User: Here is the target, an HPt domain-containing protein from Gammaproteobacteria: MSQTAMDAGAFAEMKELMGSSFIEIITMCLQNLPEQLIQVEAAIKSQDADALFNVAHKMKSSCGSIGAFGLAKKIEVIELIGRDGTTNVSEQAYEELLSSATQVISILTAELATDGT

And here is the starting minibinder: MSKKKAERYVKLIIELIDAIEAYFGSDDDDEGKQFFDILAEVLKKGGIEERFKALRKALEKKDNPSDKKKFLKELRKFKKELKEFMKKEK

The predicted pose of the binder on its target:
């Protein structure tokens, strides 16, 4: 059974706490996530463990700030592999990362489409 | 602000600091600055800025981080102070 990529309660709490700043942070996450996924793939393909760790570390921190805890857990798997000095990311771990990230992107896109007040 | 809401604000601030550290540590200065600008705004809107005015000033002076090691050291010190503040508020 797959984990939910976004903790809906935490997401709502962050939205309440941040007020107008919430739009800014989710916009930045939407701008960065697709590029960071490309960087993950490139790091795996080039067998660059330091690059893998660095991009995963950035992704994990920004996802935590918006309540995307399920995605952050998938990112942490990638981060730890890179920290250990390898790029031995299983196809399953990579596919789970992509699936979870797609869910978050969809949620953030929907939030930006409805938030104008 | 309730104690529970204040704890959430401090946790959010720590997450933003971690992101700033990660992006500047990777020489992604543009993105690091974006997170830093958001941190400054969150501090202002949450009312926490008044409690940490001196530290906010220090963070504003790092908008040209040619000495990133020194900037990151000050940022880590600020994070430690936030964690100590949370212990005192229990």
């Amino acid at each position: 059974m797959s984990q939910t990529a976004m903790d809906a309660g935490a997401f709502a709490e962050m939205k309440e706490l941040m007020g107008s700043s919430f739009i800014e942070i989710i916009t930045m996450c939407l701008q960065n996530l697709p590029e960071q996924l490309i960087q993950v793939e490139a790091a795996i393909k080039s067998q660059d463990a330091d690059a893998l760790f660095n991009v995963a570390h950035k992704m994990k921190s920004s996802c935590g700030s918006i309540g995307a805890f399920g995605l952050a857990k998938k990112i942490e798997v990638i981060e730890l592999i890179g920290r250990d000095g390898t790029t031995n990311v299983s196809e399953q771990a990579y596919e789970e990362l992509l699936s979870s990230a797609t869910q978050v992107i969809s949620i953030l896109t929907a939030e930006l489409a409805t938030d104008g007040t | 602000m309730s104690k529970k809401k204040a704890e959430r604000y401090v946790k959010l601030i720590i997450e933003l600091i971690d992101a700033i550290e990660a992006y500047f540590g990777s020489d992604d200065d543009d993105e690091g600055k974006q997170f830093f600008d958001i941190l400054a705004e969150v501090l202002k809107k949450g009312g926490i800025e008044e409690r940490f005015k001196a530290l906010r000033k220090a963070l504003e002076k790092k908008d040209n981080p040619s000495d990133k090691k020194k900037f990151l050291k000050e940022l880590r010190k600020f994070k430690k102070e936030l964690k100590e503040f949370m212990k005192k508020e229990k």

Where do they meet?

Advisor: Binder helices 1 and 2 lie across a largely helical site. On the target, M14, L17, M18, I25 and M28 offer nonpolar surface, S61, S62 and S65 are small and polar, and E13 and K58 form salt bridges with binder R8 and D28. All structures and binding effects here are computed predictions, not measurements.

User: Is the mutant with E15D, S26E and E31D predicted to bind better than the start?

Advisor: No, predicted binding stays about the same, so the start is kept. In helix 1, the shorter D15 still touches target G64 and S65, while E26 trades contact with target K58 for a hydrogen bond to N54. Position 31, in helix 2, only grazes the target with either acid.

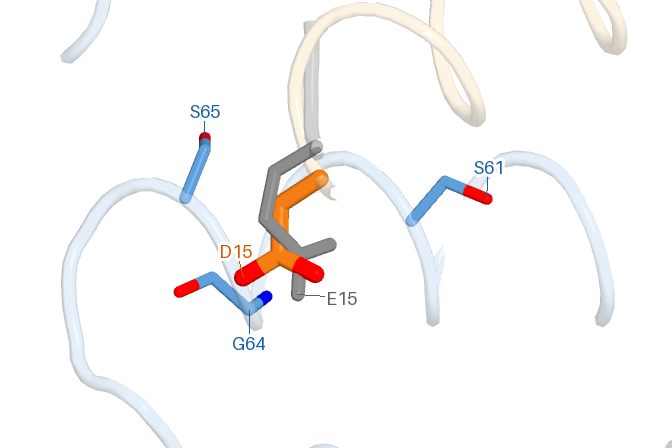
E15D near target S61, G64 and S65, with the old side chain gray, the new one orange and the target's residues blue. Only one of the repeated predictions is pictured each time, with dashes for its possible hydrogen bonds; the text goes by what most predictions agree on, which may be fewer bonds.

User: I only have budget for predicted improvements. Does R8E, A22I and E31K qualify?

Advisor: It doesn't; predicted binding goes down, and no reliable bound structure emerges. R8E puts an acid where arginine pairs with target E13, and A22I adds branched bulk in helix 1 against target H57 and K58. Charge repulsion or crowding could be responsible, though E31K also reverses a charge.

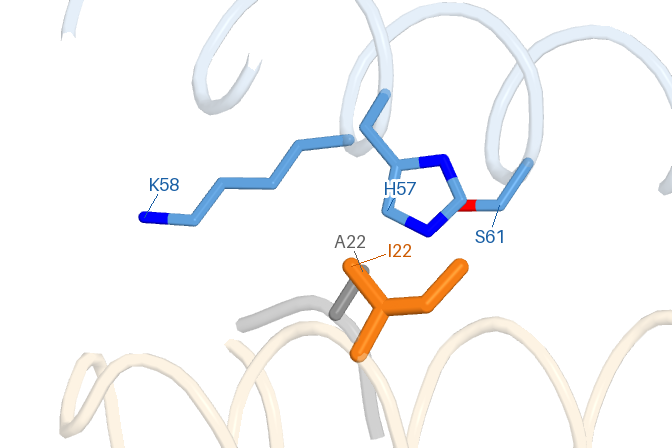
A22I beside target H57, K58 and S61.

User: How does R8K, F35Y and K45R compare with the best design so far?

Advisor: It probably outperforms it in predicted binding, and all three carry forward. K8 keeps the salt bridge to target E13. In helix 2, Y35 retains the ring contact with target M28, adds I25 and hydrogen-bonds to S62. Where K45 hardly reaches the target, R45 hydrogen-bonds to the backbone of E16 and L17 and rests on M18. The new hydrogen bonds plausibly help, but no substitution is isolated.

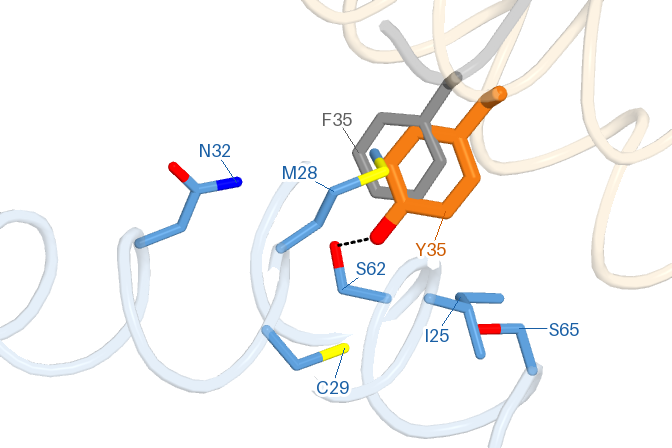
F35Y among target I25, M28, C29, N32, S62 and S65.

User: Tighter or looser predicted binding after K8R, L12N, D28E and V42I?

Advisor: Much looser in the prediction, with no dependable placement on the target. Binder L12, in helix 1, lies against target M14, L17 and M18, a greasy patch poorly suited to asparagine's polar amide. That is my main suspect, since K8R restores the starting residue, D28E keeps the loop's charge and V42I adds just one carbon.

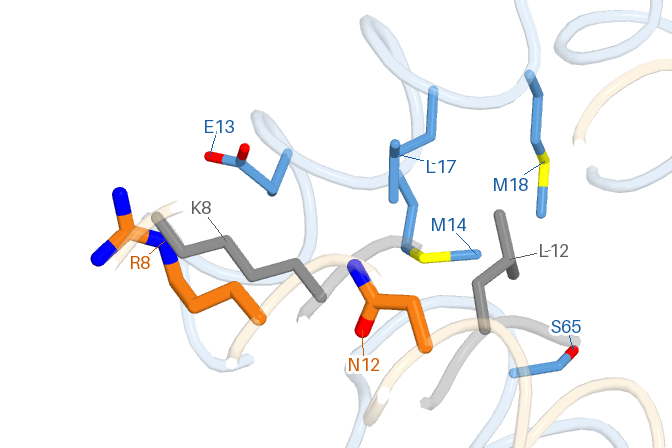
L12N and K8R near target E13, M14, L17, M18 and S65.

User: True or false: the Y9F, E15K, A19P and I38A mutant is predicted to bind less tightly than the best design so far.

Advisor: False; it is predicted to bind more tightly, and all four are kept. In helix 1, K15 reaches target M14 and F69 while keeping G64, perhaps because lysine's long hydrocarbon stem suits those nonpolar neighbors. F9 stays on target L17 and P19 on S61. In helix 2, A38 gives up target E24 and M28 but keeps I25. Its smaller size may let the helix settle, as binder E31 now meets M28.

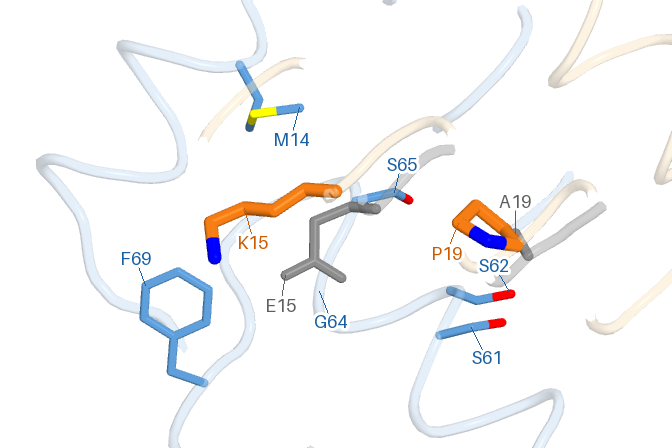
E15K and A19P near target M14, S61, S62, G64, S65 and F69.

User: Do D18A, I48L and L55K improve predicted binding?

Advisor: Yes, predicted binding goes up, making this the best design so far. Position 18, in helix 1, only brushes target S61 before and after, and positions 48 and 55, in helix 3, make no lasting contact. Binder L12, V42 and R45 gain contact with target M18 while L16 loses it, so the effect may be indirect.

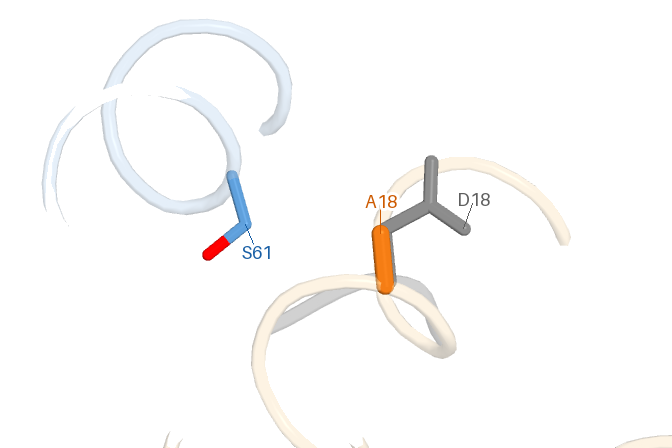
D18A beside target S61.

User: Does K8H, A22Y and V42D earn a place in my budget?

Advisor: It doesn't; predicted binding falls sharply, leaving no credible complex. Histidine is mostly uncharged and a poor replacement in the salt bridge with target E13. Tyrosine may not fit where A22 meets target K58, and V42D puts an acid from helix 2 against nonpolar target M18. Any of these could hurt.

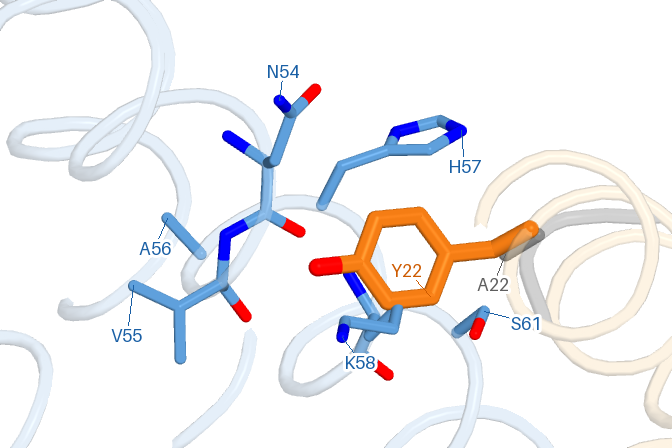
A22Y, laid onto the earlier design's pose, with target N54, V55, A56, H57, K58 and S61.

User: Evaluate L12Y, A18Q, A22T and D28R against the best design so far.

Advisor: It probably underperforms by a wide margin in predicted binding. Y12 gains target A10 and a hydrogen bond to E13 but leaves M18. T22 adds target H57 and a hydrogen bond to S61, while Q18 stays peripheral. R28 loses the salt bridge and brings a positive charge near target K58. The new hydrogen bonds apparently cannot offset the losses.

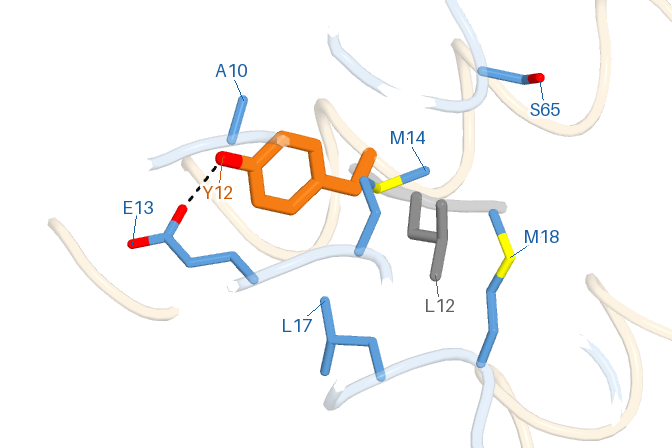
L12Y among target A10, E13, M14, L17, M18 and S65.

User: Do L12N, L16F, E41Q and R45I tighten or loosen the modelled binding?

Advisor: They loosen it greatly, and the model finds no convincing pose. N12 again brings a polar group to the nonpolar patch, and isoleucine's side chain cannot make R45's hydrogen bonds to the target backbone. Binder L16 and E41 have only marginal contacts beforehand, so I suspect them less.

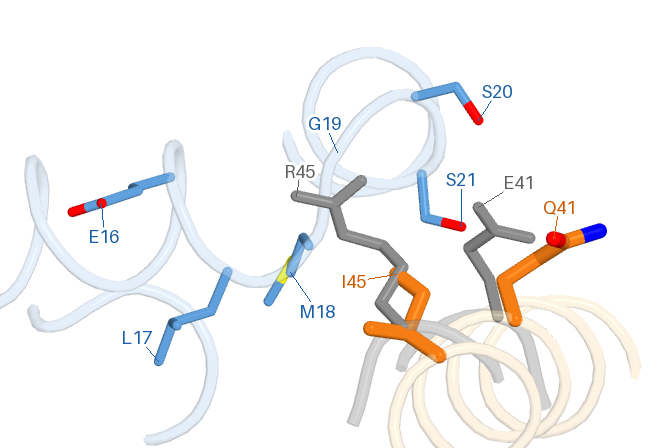
R45I and E41Q, laid onto the earlier design's pose, near target E16, L17, M18, G19, S20 and S21.

User: True or false: A22Y, D37L and R45E weaken predicted binding.

Advisor: True, predicted binding is far weaker, and the pose is uncertain. Y22 again risks crowding target K58. Glutamate at 45 cannot donate hydrogen bonds to the backbone carbonyls of target E16 and L17. D37, in helix 2, only skims target S21, so its replacement may matter less.

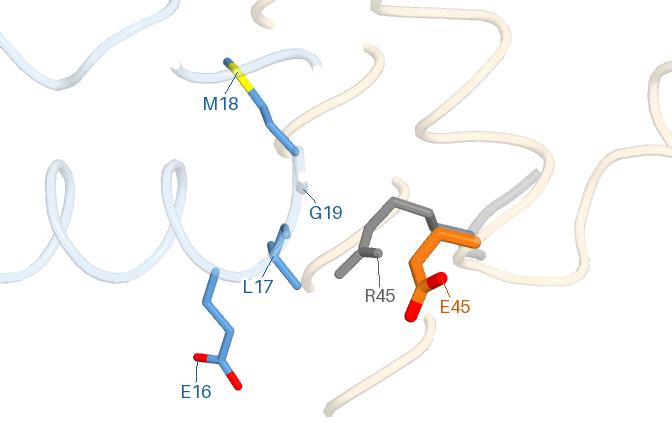
R45E, laid onto the earlier design's pose, beside target E16, L17, M18 and G19.

User: Is E31F, Y35V and R45I predicted to bind better?

Advisor: No, it is predicted to bind much worse, without a trustworthy pose. Valine lacks the reach and hydroxyl that let Y35 span target I25, M28 and S62. R45I again removes the backbone hydrogen bonds, and E31F introduces a bulky ring by target M28. Their shares cannot be separated.

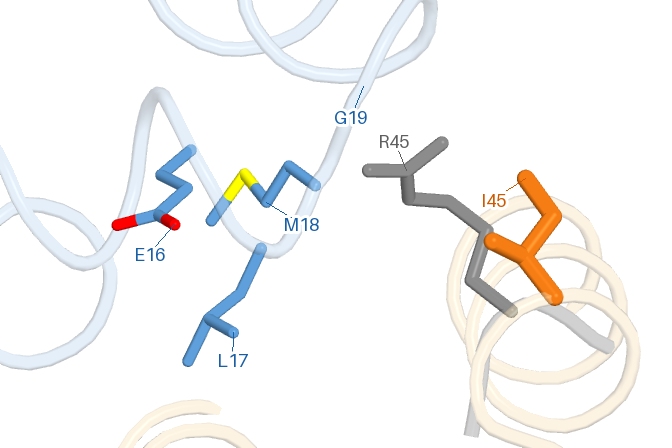
R45I, laid onto the earlier design's pose, beside target E16, L17, M18 and G19.

User: On the same budget, does I20T, E74V and K77E qualify?

Advisor: It qualifies; predicted binding goes up, and this becomes the best design so far. Position 20 is in helix 1, and 74 and 77 are in helix 4. None touches the target consistently before or after, so contacts don't explain the gain.

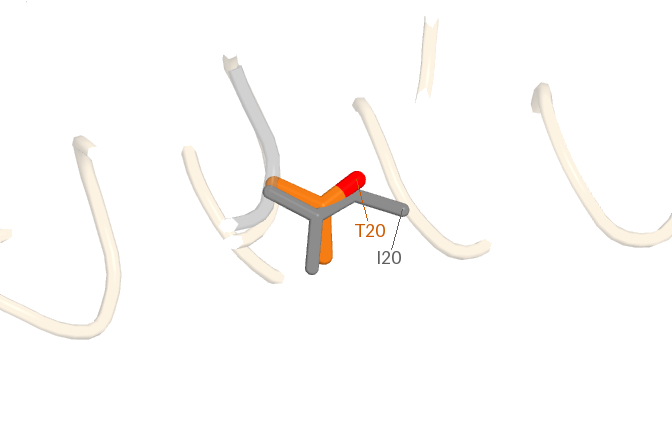
I20T, with no target residue close enough to be drawn.

User: How does F9L, E31L and A38L compare?

Advisor: It probably falls far short of the best design so far in predicted binding. L9 keeps target L17, and L31 moves from target M28 to N32. L38 touches target M18, E24, I25 and M28, where alanine meets only I25. Yet binder K15, Q34 and Y35 each lose a contact, which suggests that the added bulk shifts the fit.

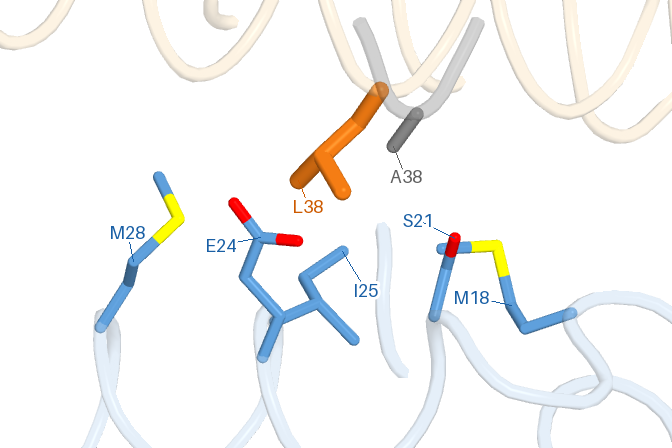
A38L among target M18, S21, E24, I25 and M28.

User: Tighter or looser in the model after F9Y, L12A and E77A?

Advisor: Neither, really; predicted binding is similar, so these are not kept. Y9 still meets target L17, and position 77 stays out of contact. A12 keeps target M14 and L17 but loses M18, while binder L16 picks up M14 and M18. That neighbor may compensate for the smaller side chain.

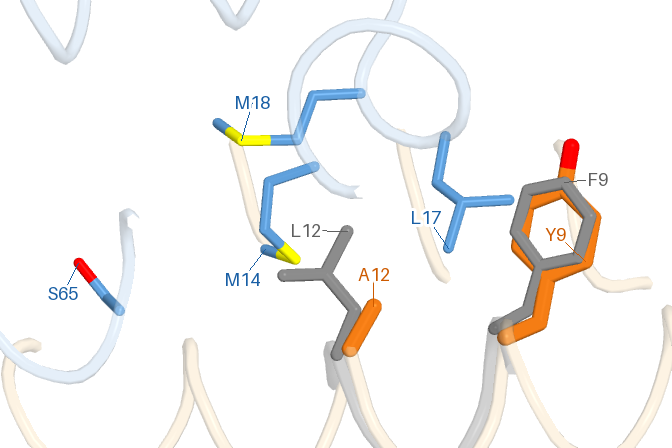
L12A and F9Y near target M14, L17, M18 and S65.

User: True or false: A22V, A38L and R45Q reduce predicted binding.

Advisor: True, it is predicted to bind less tightly. V22 adds target H57 and S61, and L38 again spreads beyond I25, but binder L12 and K15 lose target M14. Q45 hydrogen-bonds to the backbone of target M18 in place of E16 and L17. Crowding and glutamine's shorter reach may both contribute.

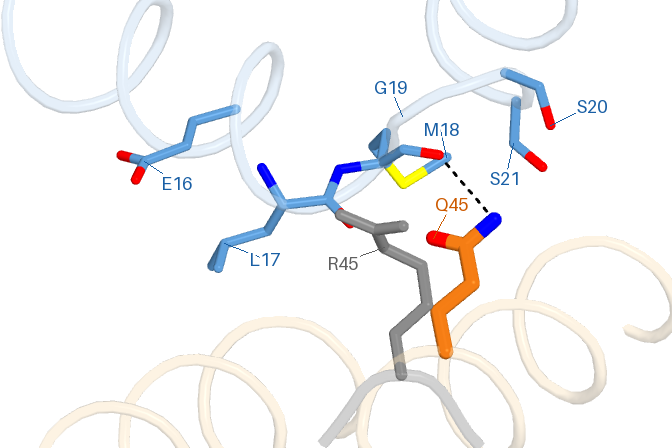
R45Q beside target E16, L17, M18, G19, S20 and S21.

User: Do K5R, S26T and R45Q raise predicted binding?

Advisor: No, predicted binding is much worse. In helix 1, R5 gains a salt bridge with target E16, and T26 adds target N54 and a hydrogen bond to K58. Q45, however, loses the backbone hydrogen bonds and scarcely reaches target L17. Binder L12 and K15 again leave target M14, hinting that R45 helps hold this end in place.

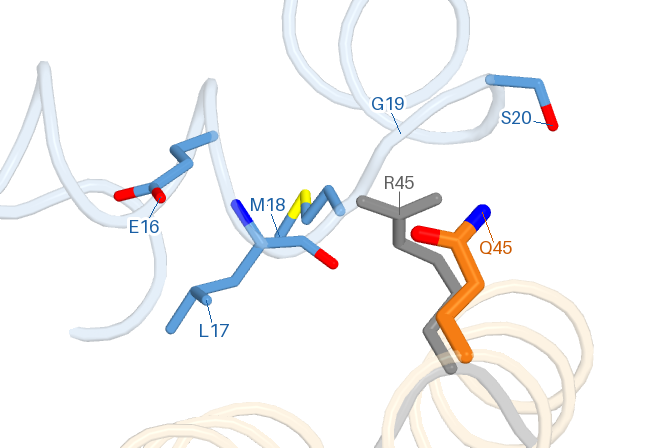
R45Q beside target E16, L17, M18, G19 and S20.

User: Would K8Y, P19R and A38L qualify as a predicted improvement?

Advisor: It wouldn't; predicted binding drops steeply, with no well-defined complex. Tyrosine cannot form K8's salt bridge with target E13. Arginine is much larger than the proline beside target S61, and L38 again adds bulk at target I25. All three are plausible causes.

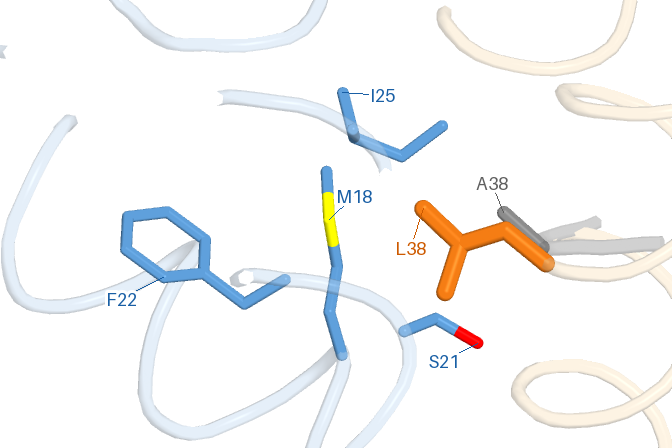
A38L, laid onto the earlier design's pose, near target M18, S21, F22 and I25.

User: Which design is best overall?

Advisor: The one that adds I20T, E74V and K77E to the earlier R8K, F35Y, K45R, Y9F, E15K, A19P, I38A, D18A, I48L and L55K. It is predicted to bind far better than the start, with a confidently modelled interface.

Its sequence is: MSKKKAEKFVKLIIKLIAPTEAYFGSDDDDEGKQYFDALAEVLKRGGLEERFKAKRKALEKKDNPSDKKKFLKVLREFKKELKEFMKKEK

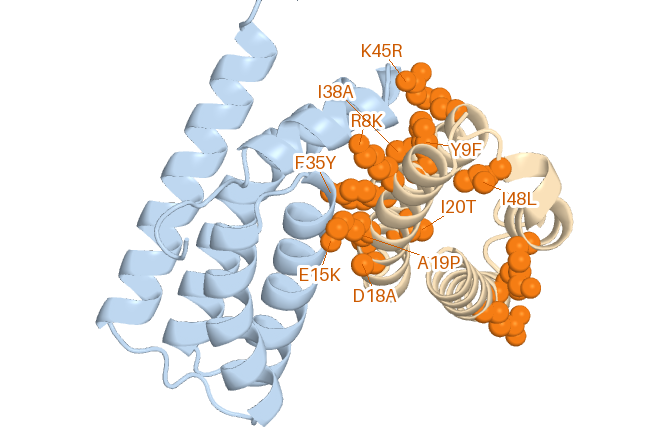
The final complex, with the target pale blue, the binder pale orange and side chains that differ from the start as orange spheres.

User: What does this target want from a binder?

Advisor: The predictions favor nonpolar cover for target M14, L17 and M18, supplied by binder F9, L12, V42 and the stem of K15, with alanine apparently tolerated at 12. They favor a positive residue at binder position 8 for target E13, and an acid at 28 for target K58. Binder Y35 covers target I25 and M28 and hydrogen-bonds to S62, Y23 bonds to target Q36 and S62, and R45 holds the backbone of target E16 and L17. Small alanines suit binder positions 22 and 38.

Substitutions come in groups, so individual roles remain inferences. Still, the predictions argue against replacing R45, enlarging A22 or A38, putting asparagine at 12 or aspartate at 42, and breaking either salt bridge, even in a mutant that gains contacts elsewhere.